Engineer: How does a nanobody grip a surface where greasy side chains and strand backbone lie among charged residues? The target is a putative restriction endonuclease domain-containing protein from Actinomycetes.

Target sequence: MSWEELEKLPEEIAAQIELWDRRVVWVRRGPGEHQLAMRRLTHEIEQGARADMASHSERCWRVNLETNVFFGHTGKSDFVTPDFLVHRCLPPGADVRAADTVLVGEVLSPSNTPGEVEAKKARYASAGIPSYWEVELKSDLTGIGAIRVYILEIGYAELPPGVRPLRSSNYLLAGEWSPDSALGVSFPYPFAIEIAWSALVF

Starting nanobody: EVQLVESGGGLVQTGDSLRLSCAASGSDFEPIIMAWFRQAPGKQRELVARVLLNGSKNYADFAKVRFTISRDTAKQTVYLQMSSLRPEDTAVYYCAVFVEGGYYWGQGTQVTVSS

Predicted starting complex, target first:
Amino acid sequence: MSWEELEKLPEEIAAQIELWDRRVVWVRRGPGEHQLAMRRLTHEIEQGARADMASHSERCWRVNLETNVFFGHTGKSDFVTPDFLVHRCLPPGADVRAADTVLVGEVLSPSNTPGEVEAKKARYASAGIPSYWEVELKSDLTGIGAIRVYILEIGYAELPPGVRPLRSSNYLLAGEWSPDSALGVSFPYPFAIEIAWSALVF
Amino acid sequence: EVQLVESGGGLVQTGDSLRLSCAASGSDFEPIIMAWFRQAPGKQRELVARVLLNGSKNYADFAKVRFTISRDTAKQTVYLQMSSLRPEDTAVYYCAVFVEGGYYWGQGTQVTVSS
């Protein structure tokens, strides 16, 4: 399916799909706890973004929720809709592209299968997005149970067009936190992010 | 701007040891990934070893036994201790880091292992 074909669908149906290699992938809406986790996290991440921009006039960040990230360099293309993301500032109305995106995050529910999780994670890695956050809800949905932060592996030198690298890029686990982490989340990319665990409590 | 300064290369004999160093500067943040790559004449650049800020290490198969990567956080420096060197280890060795602003590469240091 192309983007043009997607735009012909009823809006309520189009809002529930992503395009992976021109293939329709259905996405489910999360429960209220899913949305709450996203809001808590993006609030704290945005505080880091604002502090970074206050100290570095050449940097400009946007922290967004559920925004389409297009994998093509121009026009409409294959896309995913991360639960939350950080990207560079763009002209008003511009599409967010993988090349502008520095962090994507997914809040996992108990209903997500490991295969679905790994497939989407691999998709982000293939798109070259430097950081992936994986947020796990507790099985009873009373709060966030774990946050895992991944960084895309340093790749090989640039290759000629049409030549693939000797091995795929992948995400390396660079940090992991749970409610019993004494200091909360601390990570220095894409800017200094410091999150007290108490700020994430439901 | 992040700058990388590599040192420690040179000409050695088979069986010798060398220690490569790479100092990173120009960033307020600790590098999240520090790595060594190498490129032999006529070959593609390949990973030798990497170390993460959390201490996690990974080595290419050819390096697992003979090479040790380490980092000194206070100096923002990564090291590659190479032991039992062989002629096939002859290459330009590159330092690479991931830190704020993305990925950065050094200019490389030549290691030549003679018979």
């Amino acid at each position: 399916m192309s983007w043009e074909e997607l735009e012909k669908l009823p809006e309520e149906i189009a809002a529930q799909i992503e395009l992976w290699d021109r293939r329709v992938v259905w996405v489910r809406r999360g429960p209220g706890e899913h949305q709450l986790a996203m809001r808590r996290l993006t609030h704290e991440i945005e505080q880091g973004a604002r502090a970074d921009m206050a100290s570095h006039s050449e940097r400009c960040w946007r922290v967004n929720l559920e925004t389409n990230v297009f994998f093509g360099h121009t026009g409409k293309s294959d896309f995913v809709t991360p639960d939350f993301l950080v990207h560079r500032c763009l002209p008003p109305g511009a599409d967010v592209r993988a090349a502008d995106t520095v962090l994507v995050g997914e809040v996992l529910s108990p209903s997500n299968t490991p295969g679905e999780v790994e497939a989407k994670k691999a998709r982000y890695a293939s798109a070259g997005i430097p950081s992936y956050w994986e947020v796990e809800l507790k099985s009873d949905l009373t709060g966030i149970g774990a946050i895992r932060v991944y960084i895309l592996e340093i790749g090989y030198a640039e290759l000629p067009p049409g030549v693939r690298p000797l091995r795929s890029s992948n995400y390396l686990l660079a940090g992991e936190w749970s409610p019993d982490s004494a200091l909360g989340v601390s990570f220095p990319y894409p800017f200094a992010i410091e999150i007290a665990w108490s700020a994430l409590v439901f | 701007e992040v700058q990388l300064v590599e040192s420690g290369g040179g000409l050695v004999q088979t069986g010798d040891s060398l220690r490569l160093s790479c100092a990173a500067s120009g960033s307020d943040f600790e590098p999240i990934i520090m790595a060594w790559f190498r490129q032999a004449p006529g070959k593609q650049r390949e990973l030798v070893a990497r170390v993460l800020l959390n201490g996690s290490k990974n080595y290419a198969d050819f390096a697992k036994v003979r090479f040790t990567i380490s980092r000194d956080t206070a100096k923002q420096t990564v090291y590659l201790q190479m032991s039992s060197l062989r002629p096939e280890d002859t290459a330009v060795y590159y330092c690479a880091v991931f830190v704020e602003g993305g990925y950065y590469w050094g200019q490389g240091t030549q290691v030549t292992v003679s018979s």

Analyst: It has to cover the nonpolar patches without stranding polar groups away from water. All the structures and outcomes here are computed predictions, with no experimental measurement behind them. Numbering runs sequentially along each chain, without an antibody scheme.

Engineer: Each round mutates the template, the best design so far. Take the binder's phenylalanine 98 to tyrosine. In CDR3, it lies against the target's Pro130, Ile151, Ile154 and Tyr189.

Analyst: That variant ranks far lower, and the model cannot place it reliably. The added hydroxyl may be costly to bury among such nonpolar neighbors.

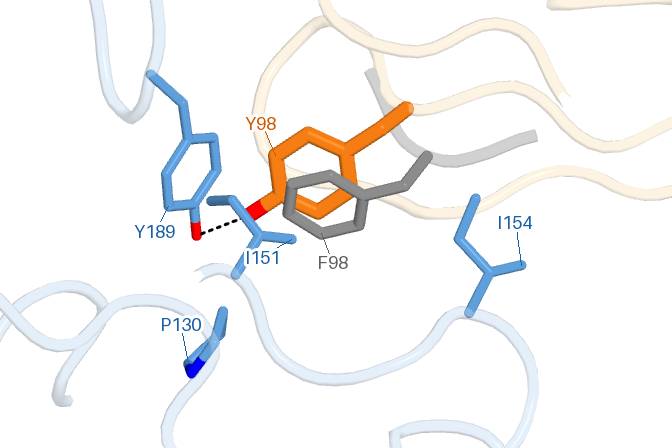
Phenylalanine 98 to tyrosine near the target's Pro130, Ile151, Ile154 and Tyr189, with the old side chain gray, the new one orange and target residues blue. In every panel, a dashed line is a polar contact in that particular model; a bond that most other predictions lack is treated as absent in the text.

Engineer: What about valine 97 to lysine? This CDR3 valine only grazes the target's Ile154.

Analyst: The result is expected to be a much weaker binder, with no dependable binding geometry. So slight a contact explains little; a long, charged side chain might disturb the base of the loop.

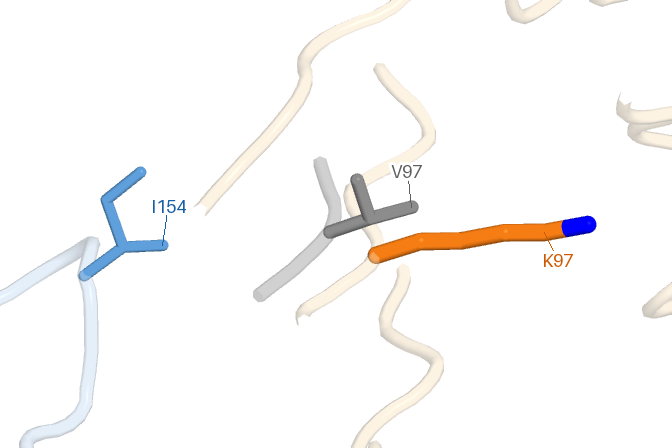
Valine 97 to lysine, beside the target's Ile154.

Engineer: And phenylalanine 98 to glycine, removing the ring from between the target's Pro130, Ile151, Ile154 and Tyr189?

Analyst: It is far less likely to bind, by the model, and its placement is uncertain. Glycine probably leaves a cavity and loosens CDR3.

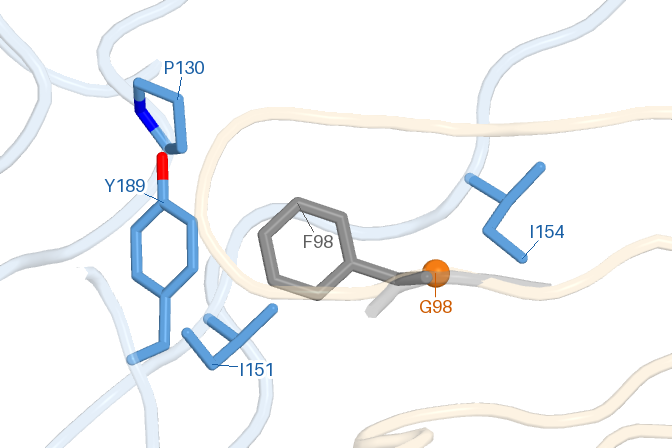
Phenylalanine 98 to glycine, overlaid on the template's pose with the target's Pro130, Ile151, Ile154 and Tyr189.

Engineer: In CDR1, aspartate 28 to phenylalanine replaces a residue with no consistent target contact.

Analyst: This ranks lower. The ring just brushes the target's Arg59, while the binder's Leu52 loses contact with the target's Leu172. An acid may suit the neighborhood of an arginine better than a poorly buried ring does.

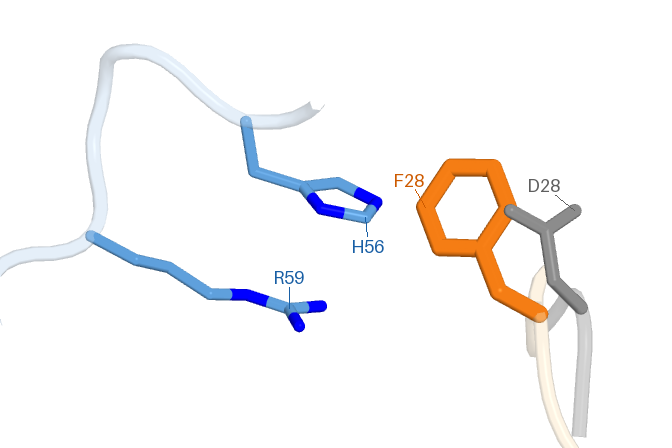
Aspartate 28 to phenylalanine, with the target's His56 and Arg59.

Engineer: Consider isoleucine 33 to valine, asparagine 54 to valine and glutamate 100 to isoleucine together. On the target, Ile151 and Ile154 meet the isoleucine, Leu173, Ala174 and Gly175 lightly touch the asparagine, and Arg59 forms a salt bridge with the glutamate.

Analyst: The combination ranks far lower and finds no convincing fit. It removes a charge pair and trims a hydrophobic contact, but the blame can't be assigned to any one mutation.

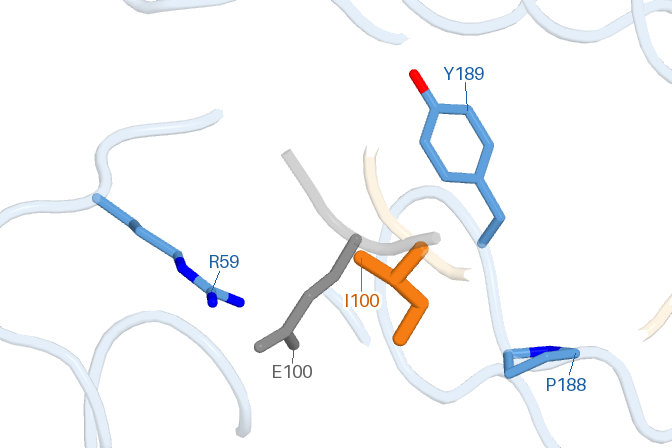
Glutamate 100 to isoleucine, near the target's Arg59, Pro188 and Tyr189.

Engineer: How does isoleucine 33 to leucine fare alone, at that CDR1 contact with the target's Ile151 and Ile154?

Analyst: It is expected to be a weaker binder. Leucine keeps Ile151 but lets go of Ile154. The binder's Arg50 also loses its salt bridge to the target's Glu153, and the binder's Leu52 and Ala96 part from the target's Leu172 and Ile154, respectively. Moving the side chain's branch seems to unsettle the neighbors in this template.

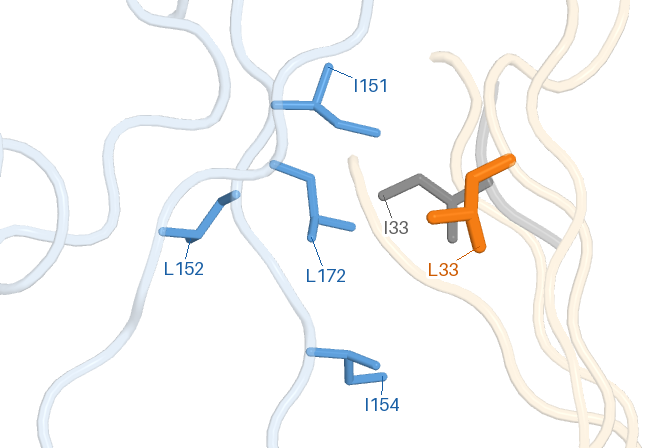
Isoleucine 33 to leucine, among the target's Ile151, Leu152, Ile154 and Leu172.

Engineer: Then glutamate 30 to proline, at a CDR1 position that makes no lasting contact?

Analyst: That design ranks higher and becomes the template. Proline makes no lasting contact either, so the benefit is presumably indirect. Its ring restricts the backbone and may hold CDR1 in a useful shape.

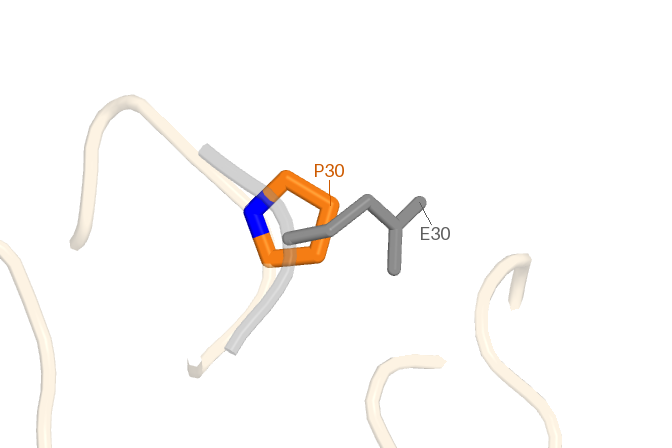
Glutamate 30 to proline, with no target residue near enough to draw.

Engineer: Leucine 53 to arginine also changes a residue without a regular target contact, this time in CDR2.

Analyst: By the model, it is much less likely to bind, and no clear arrangement emerges. Lost contacts can't explain that. Perhaps a bulky cation fits badly near the target's nonpolar Phe187 and Pro188.

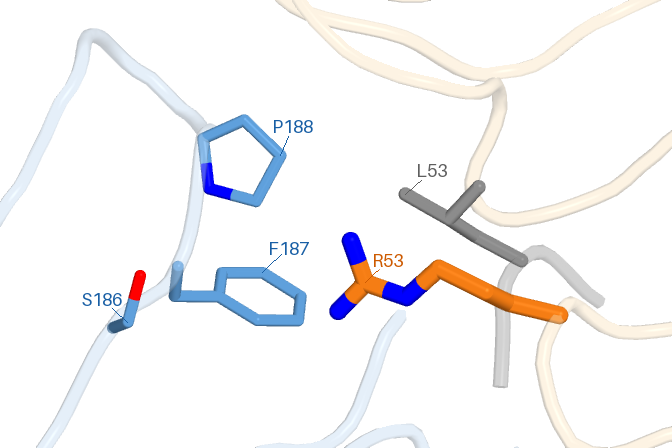
Leucine 53 to arginine, near the target's Ser186, Phe187 and Pro188.

Engineer: Suppose we combine aspartate 28 to asparagine, phenylalanine 29 to tyrosine and tyrosine 103 to leucine. In this template, the aspartate hydrogen-bonds to the target's His56 and forms a salt bridge with its Arg59. The phenylalanine rests on the target's Pro188 and Ala192, while the tyrosine touches its Ile154 and hydrogen-bonds to its Leu152 backbone.

Analyst: Together they rank far lower, leaving the complex poorly defined. The lost charge, the hydroxyl added at a greasy contact and the missing tyrosine are all plausible causes.

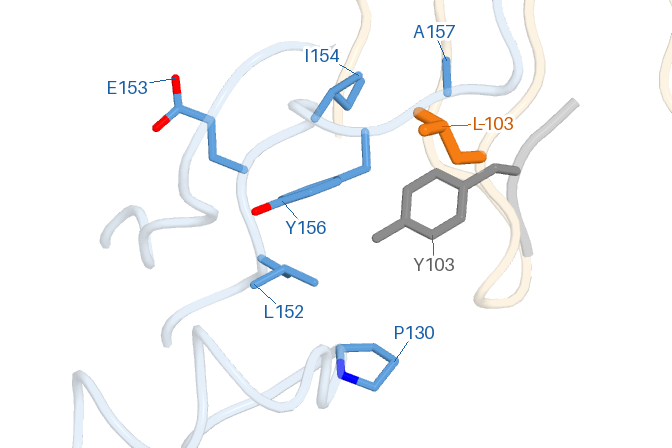
Tyrosine 103 to leucine, with target residues including Leu152, Glu153 and Ile154.

Engineer: What of isoleucine 33 to leucine with serine 56 to lysine and glycine 102 to lysine? The isoleucine contacts the target's Ile151 and Ile154; the other two have no persistent partners.

Analyst: This is expected to be a stronger binder, and all three mutations carry forward. Leu33 keeps only the target's Ile151, and neither lysine settles on the target, but the nanobody shifts. Its Phe29 gains the target's Arg59 and Phe191, and its Pro30 reaches the target's Pro188. Meanwhile its Leu52, Ala96 and Phe98 give up the target's Ala174, Ile154 and Tyr189, respectively.

The closer CDR1 fit may outweigh those losses, though no single mutation earns the credit. Leu33 ranks lower alone in the starting design, so its effect may depend on its company.

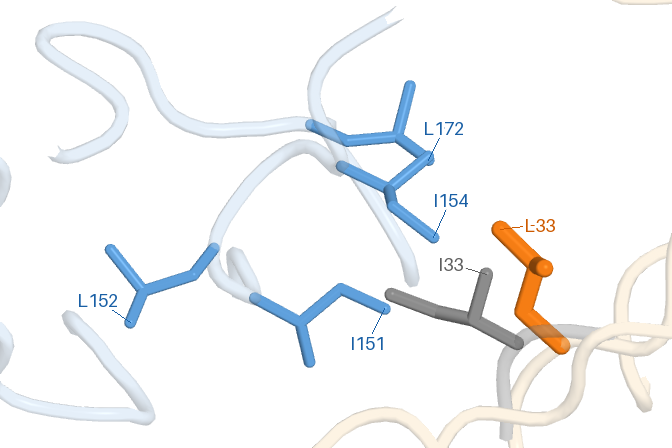
Isoleucine 33 to leucine, shown with the target's Ile151, Leu152, Ile154 and Leu172.

Engineer: The binder's Phe98 now leans only on the target's Ile151. What does phenylalanine 98 to arginine do?

Analyst: The design drops far lower in rank, without a trustworthy placement. A charged group is probably hard to accommodate against that hydrocarbon side chain.

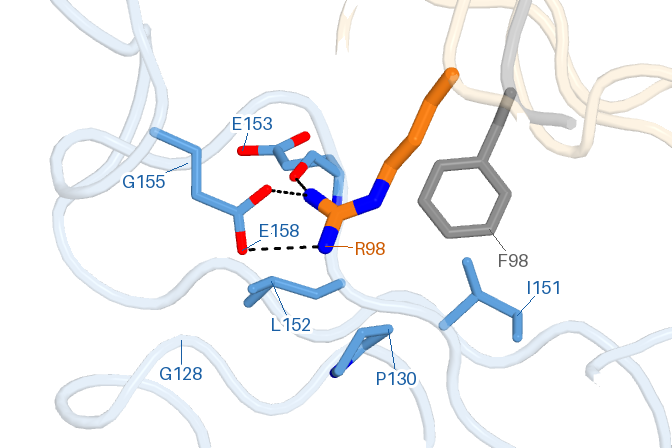
Phenylalanine 98 to arginine, with target residues including Pro130, Ile151, Glu153 and Glu158.

Engineer: And tyrosine 103 to phenylalanine? This CDR3 tyrosine lies along the target's Leu152, Glu153 and Ile154, hydrogen-bonding to the Leu152 backbone.

Analyst: The variant is expected to be a far weaker binder, and the model cannot settle where it sits. Only the hydroxyl is removed, which suggests it anchors the ring through that backbone bond.

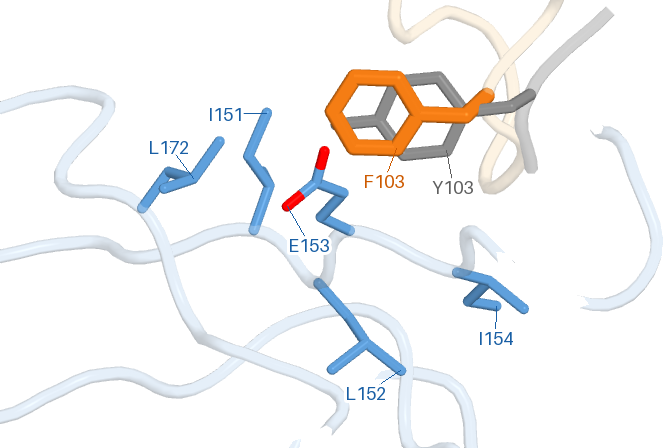
Tyrosine 103 to phenylalanine, beside the target's Ile151, Leu152, Glu153, Ile154 and Leu172.

Engineer: Since the shift, the binder's Leu53 touches the target's Pro188. How about leucine 53 to isoleucine?

Analyst: It ranks lower. Isoleucine still reaches Pro188, and the binder's Arg50 regains its salt bridge with the target's Glu153, but the binder's Asp28 loses its hydrogen bond to the target's His56. Branching nearer the backbone may nudge the loops, so shape seems to matter here as well as hydrophobicity.

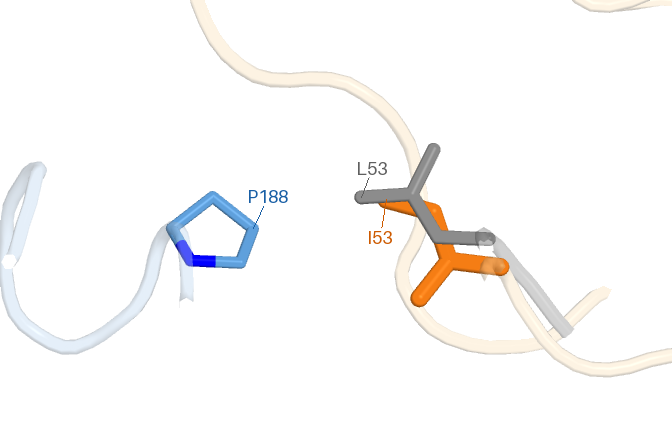
Leucine 53 to isoleucine, next to the target's Pro188.

Engineer: Take phenylalanine 29 to aspartate, glutamate 100 to tryptophan and tyrosine 103 to aspartate. The phenylalanine meets the target's Arg59 and Phe191, the glutamate skims its Arg59 and Tyr189, and the tyrosine holds its Leu152 to Ile154 stretch, backbone bond included.

Analyst: That set is far less likely to bind, by the model, and yields no credible complex. Replacing two interface rings with short acids probably costs much nonpolar contact, although the tryptophan could contribute too.

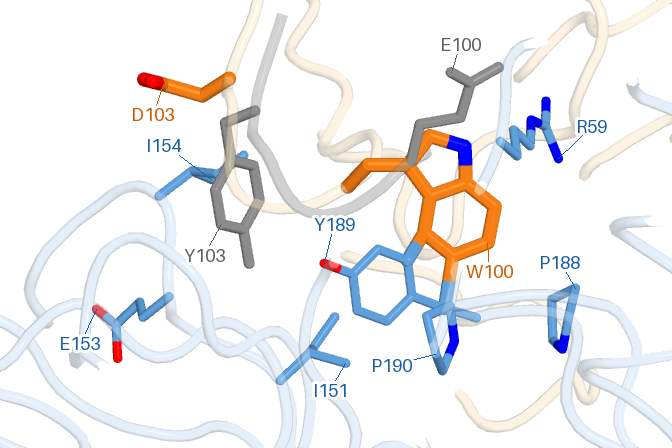
Tyrosine 103 to aspartate and glutamate 100 to tryptophan, with target residues including Arg59, Glu153, Ile154 and Tyr189.

Engineer: Phenylalanine 98 to leucine keeps a nonpolar side chain facing the target's Ile151. What happens?

Analyst: It ranks far lower, with its position unresolved. Given tyrosine, glycine and arginine too, the position appears to need a flat, wholly nonpolar ring, perhaps partly to support the binder's own loops.

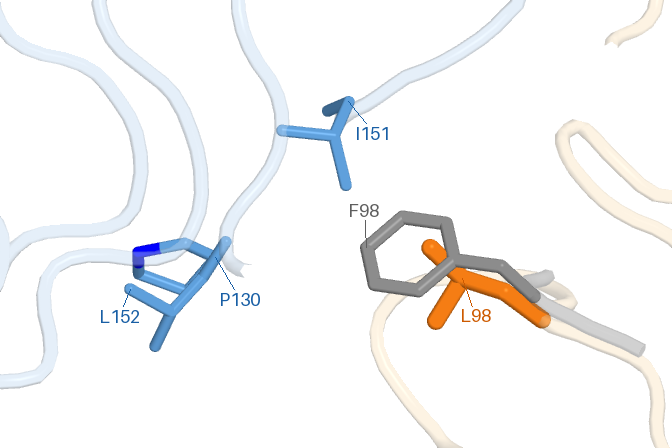
Phenylalanine 98 to leucine, near the target's Pro130, Ile151 and Leu152.

Engineer: And leucine 52 to phenylalanine, in CDR2? The leucine makes only glancing contact with the target's Leu172, Leu173 and Ala174.

Analyst: This one is more likely to bind, by the model, and takes over as the template. The ring settles onto Leu172 and Ala174. The binder's Asn54 gains a hydrogen bond to the target's Ala174 backbone, and the binder's Ile32 reaches the target's Tyr189. The larger side chain probably fills a gap and steadies CDR2 against the strand.

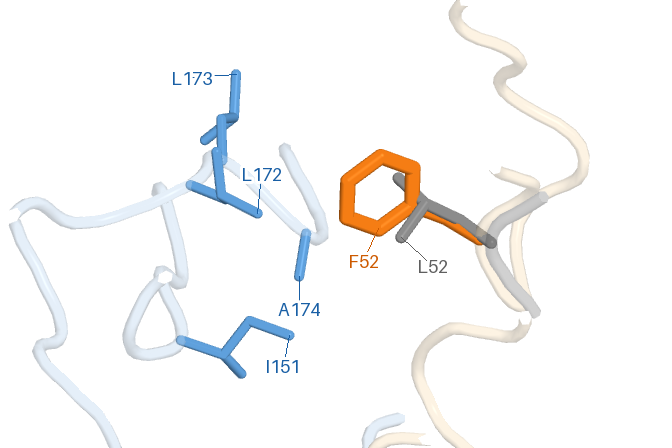
Leucine 52 to phenylalanine, with the target's Ile151, Leu172, Leu173 and Ala174.

Engineer: What about phenylalanine 52 to alanine, alanine 96 to asparagine and glutamate 100 to threonine? The ring covers the target's Leu172 and Ala174, the alanine has no stable target contact, and the glutamate grazes the target's Tyr189.

Analyst: The trio is expected to be a much weaker binder, with no reliable orientation. Reopening the gap at position 52 would fit, but the other mutations may share responsibility.

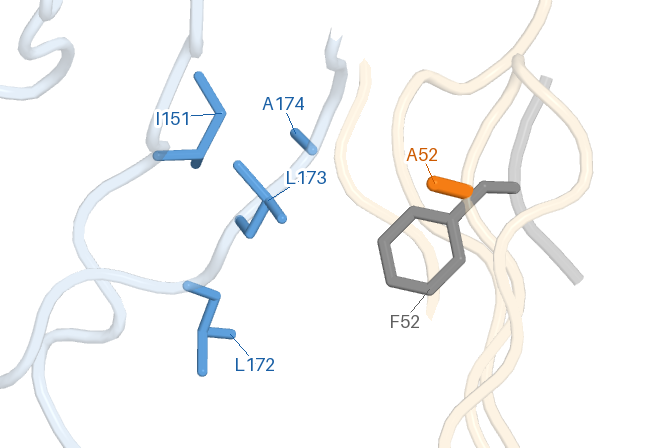
Phenylalanine 52 to alanine, facing the target's Ile151, Leu172, Leu173 and Ala174.

Engineer: Which design comes out best overall?

Analyst: The one carrying Pro30, Leu33, Phe52, Lys56 and Lys102. It ranks far higher than the start, and its interface is predicted with confidence.

Final nanobody: EVQLVESGGGLVQTGDSLRLSCAASGSDFPPILMAWFRQAPGKQRELVARVFLNGKKNYADFAKVRFTISRDTAKQTVYLQMSSLRPEDTAVYYCAVFVEGKYYWGQGTQVTVSS

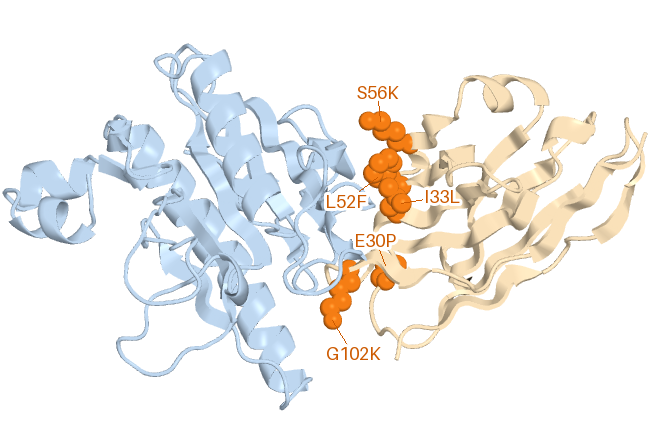
The final complex, with the target pale blue, the binder pale orange and side chains that differ from the start as orange spheres.

Engineer: So what does this target want from a binder?

Analyst: The predictions favor well-fitted nonpolar side chains with hydrogen bonds to the target's backbone. The binder's Phe98 and Leu33 cover the target's Ile151, its Phe52 covers Leu172 and Ala174, and its Phe29, Pro30, Ile32 and Leu53 gather around the target's Pro188. Framework residues Phe37 and Trp105 add contact with the target's Ile154.

For polar contacts, the binder's Tyr103 bonds to the backbone of the target's Leu152 and Ile154, Asn54 to that of Ala174, Asp28 to His56, and Trp105 to Glu158.

The clearest preferences are phenylalanine at binder positions 52 and 98, tyrosine at 103, leucine at 53 and proline at 30. The predictions argue against positive charge at 53, 97 or 98, and against assuming that similar side chains are interchangeable: adding a hydroxyl at 98 or removing one at 103 is enough to rank a design far lower.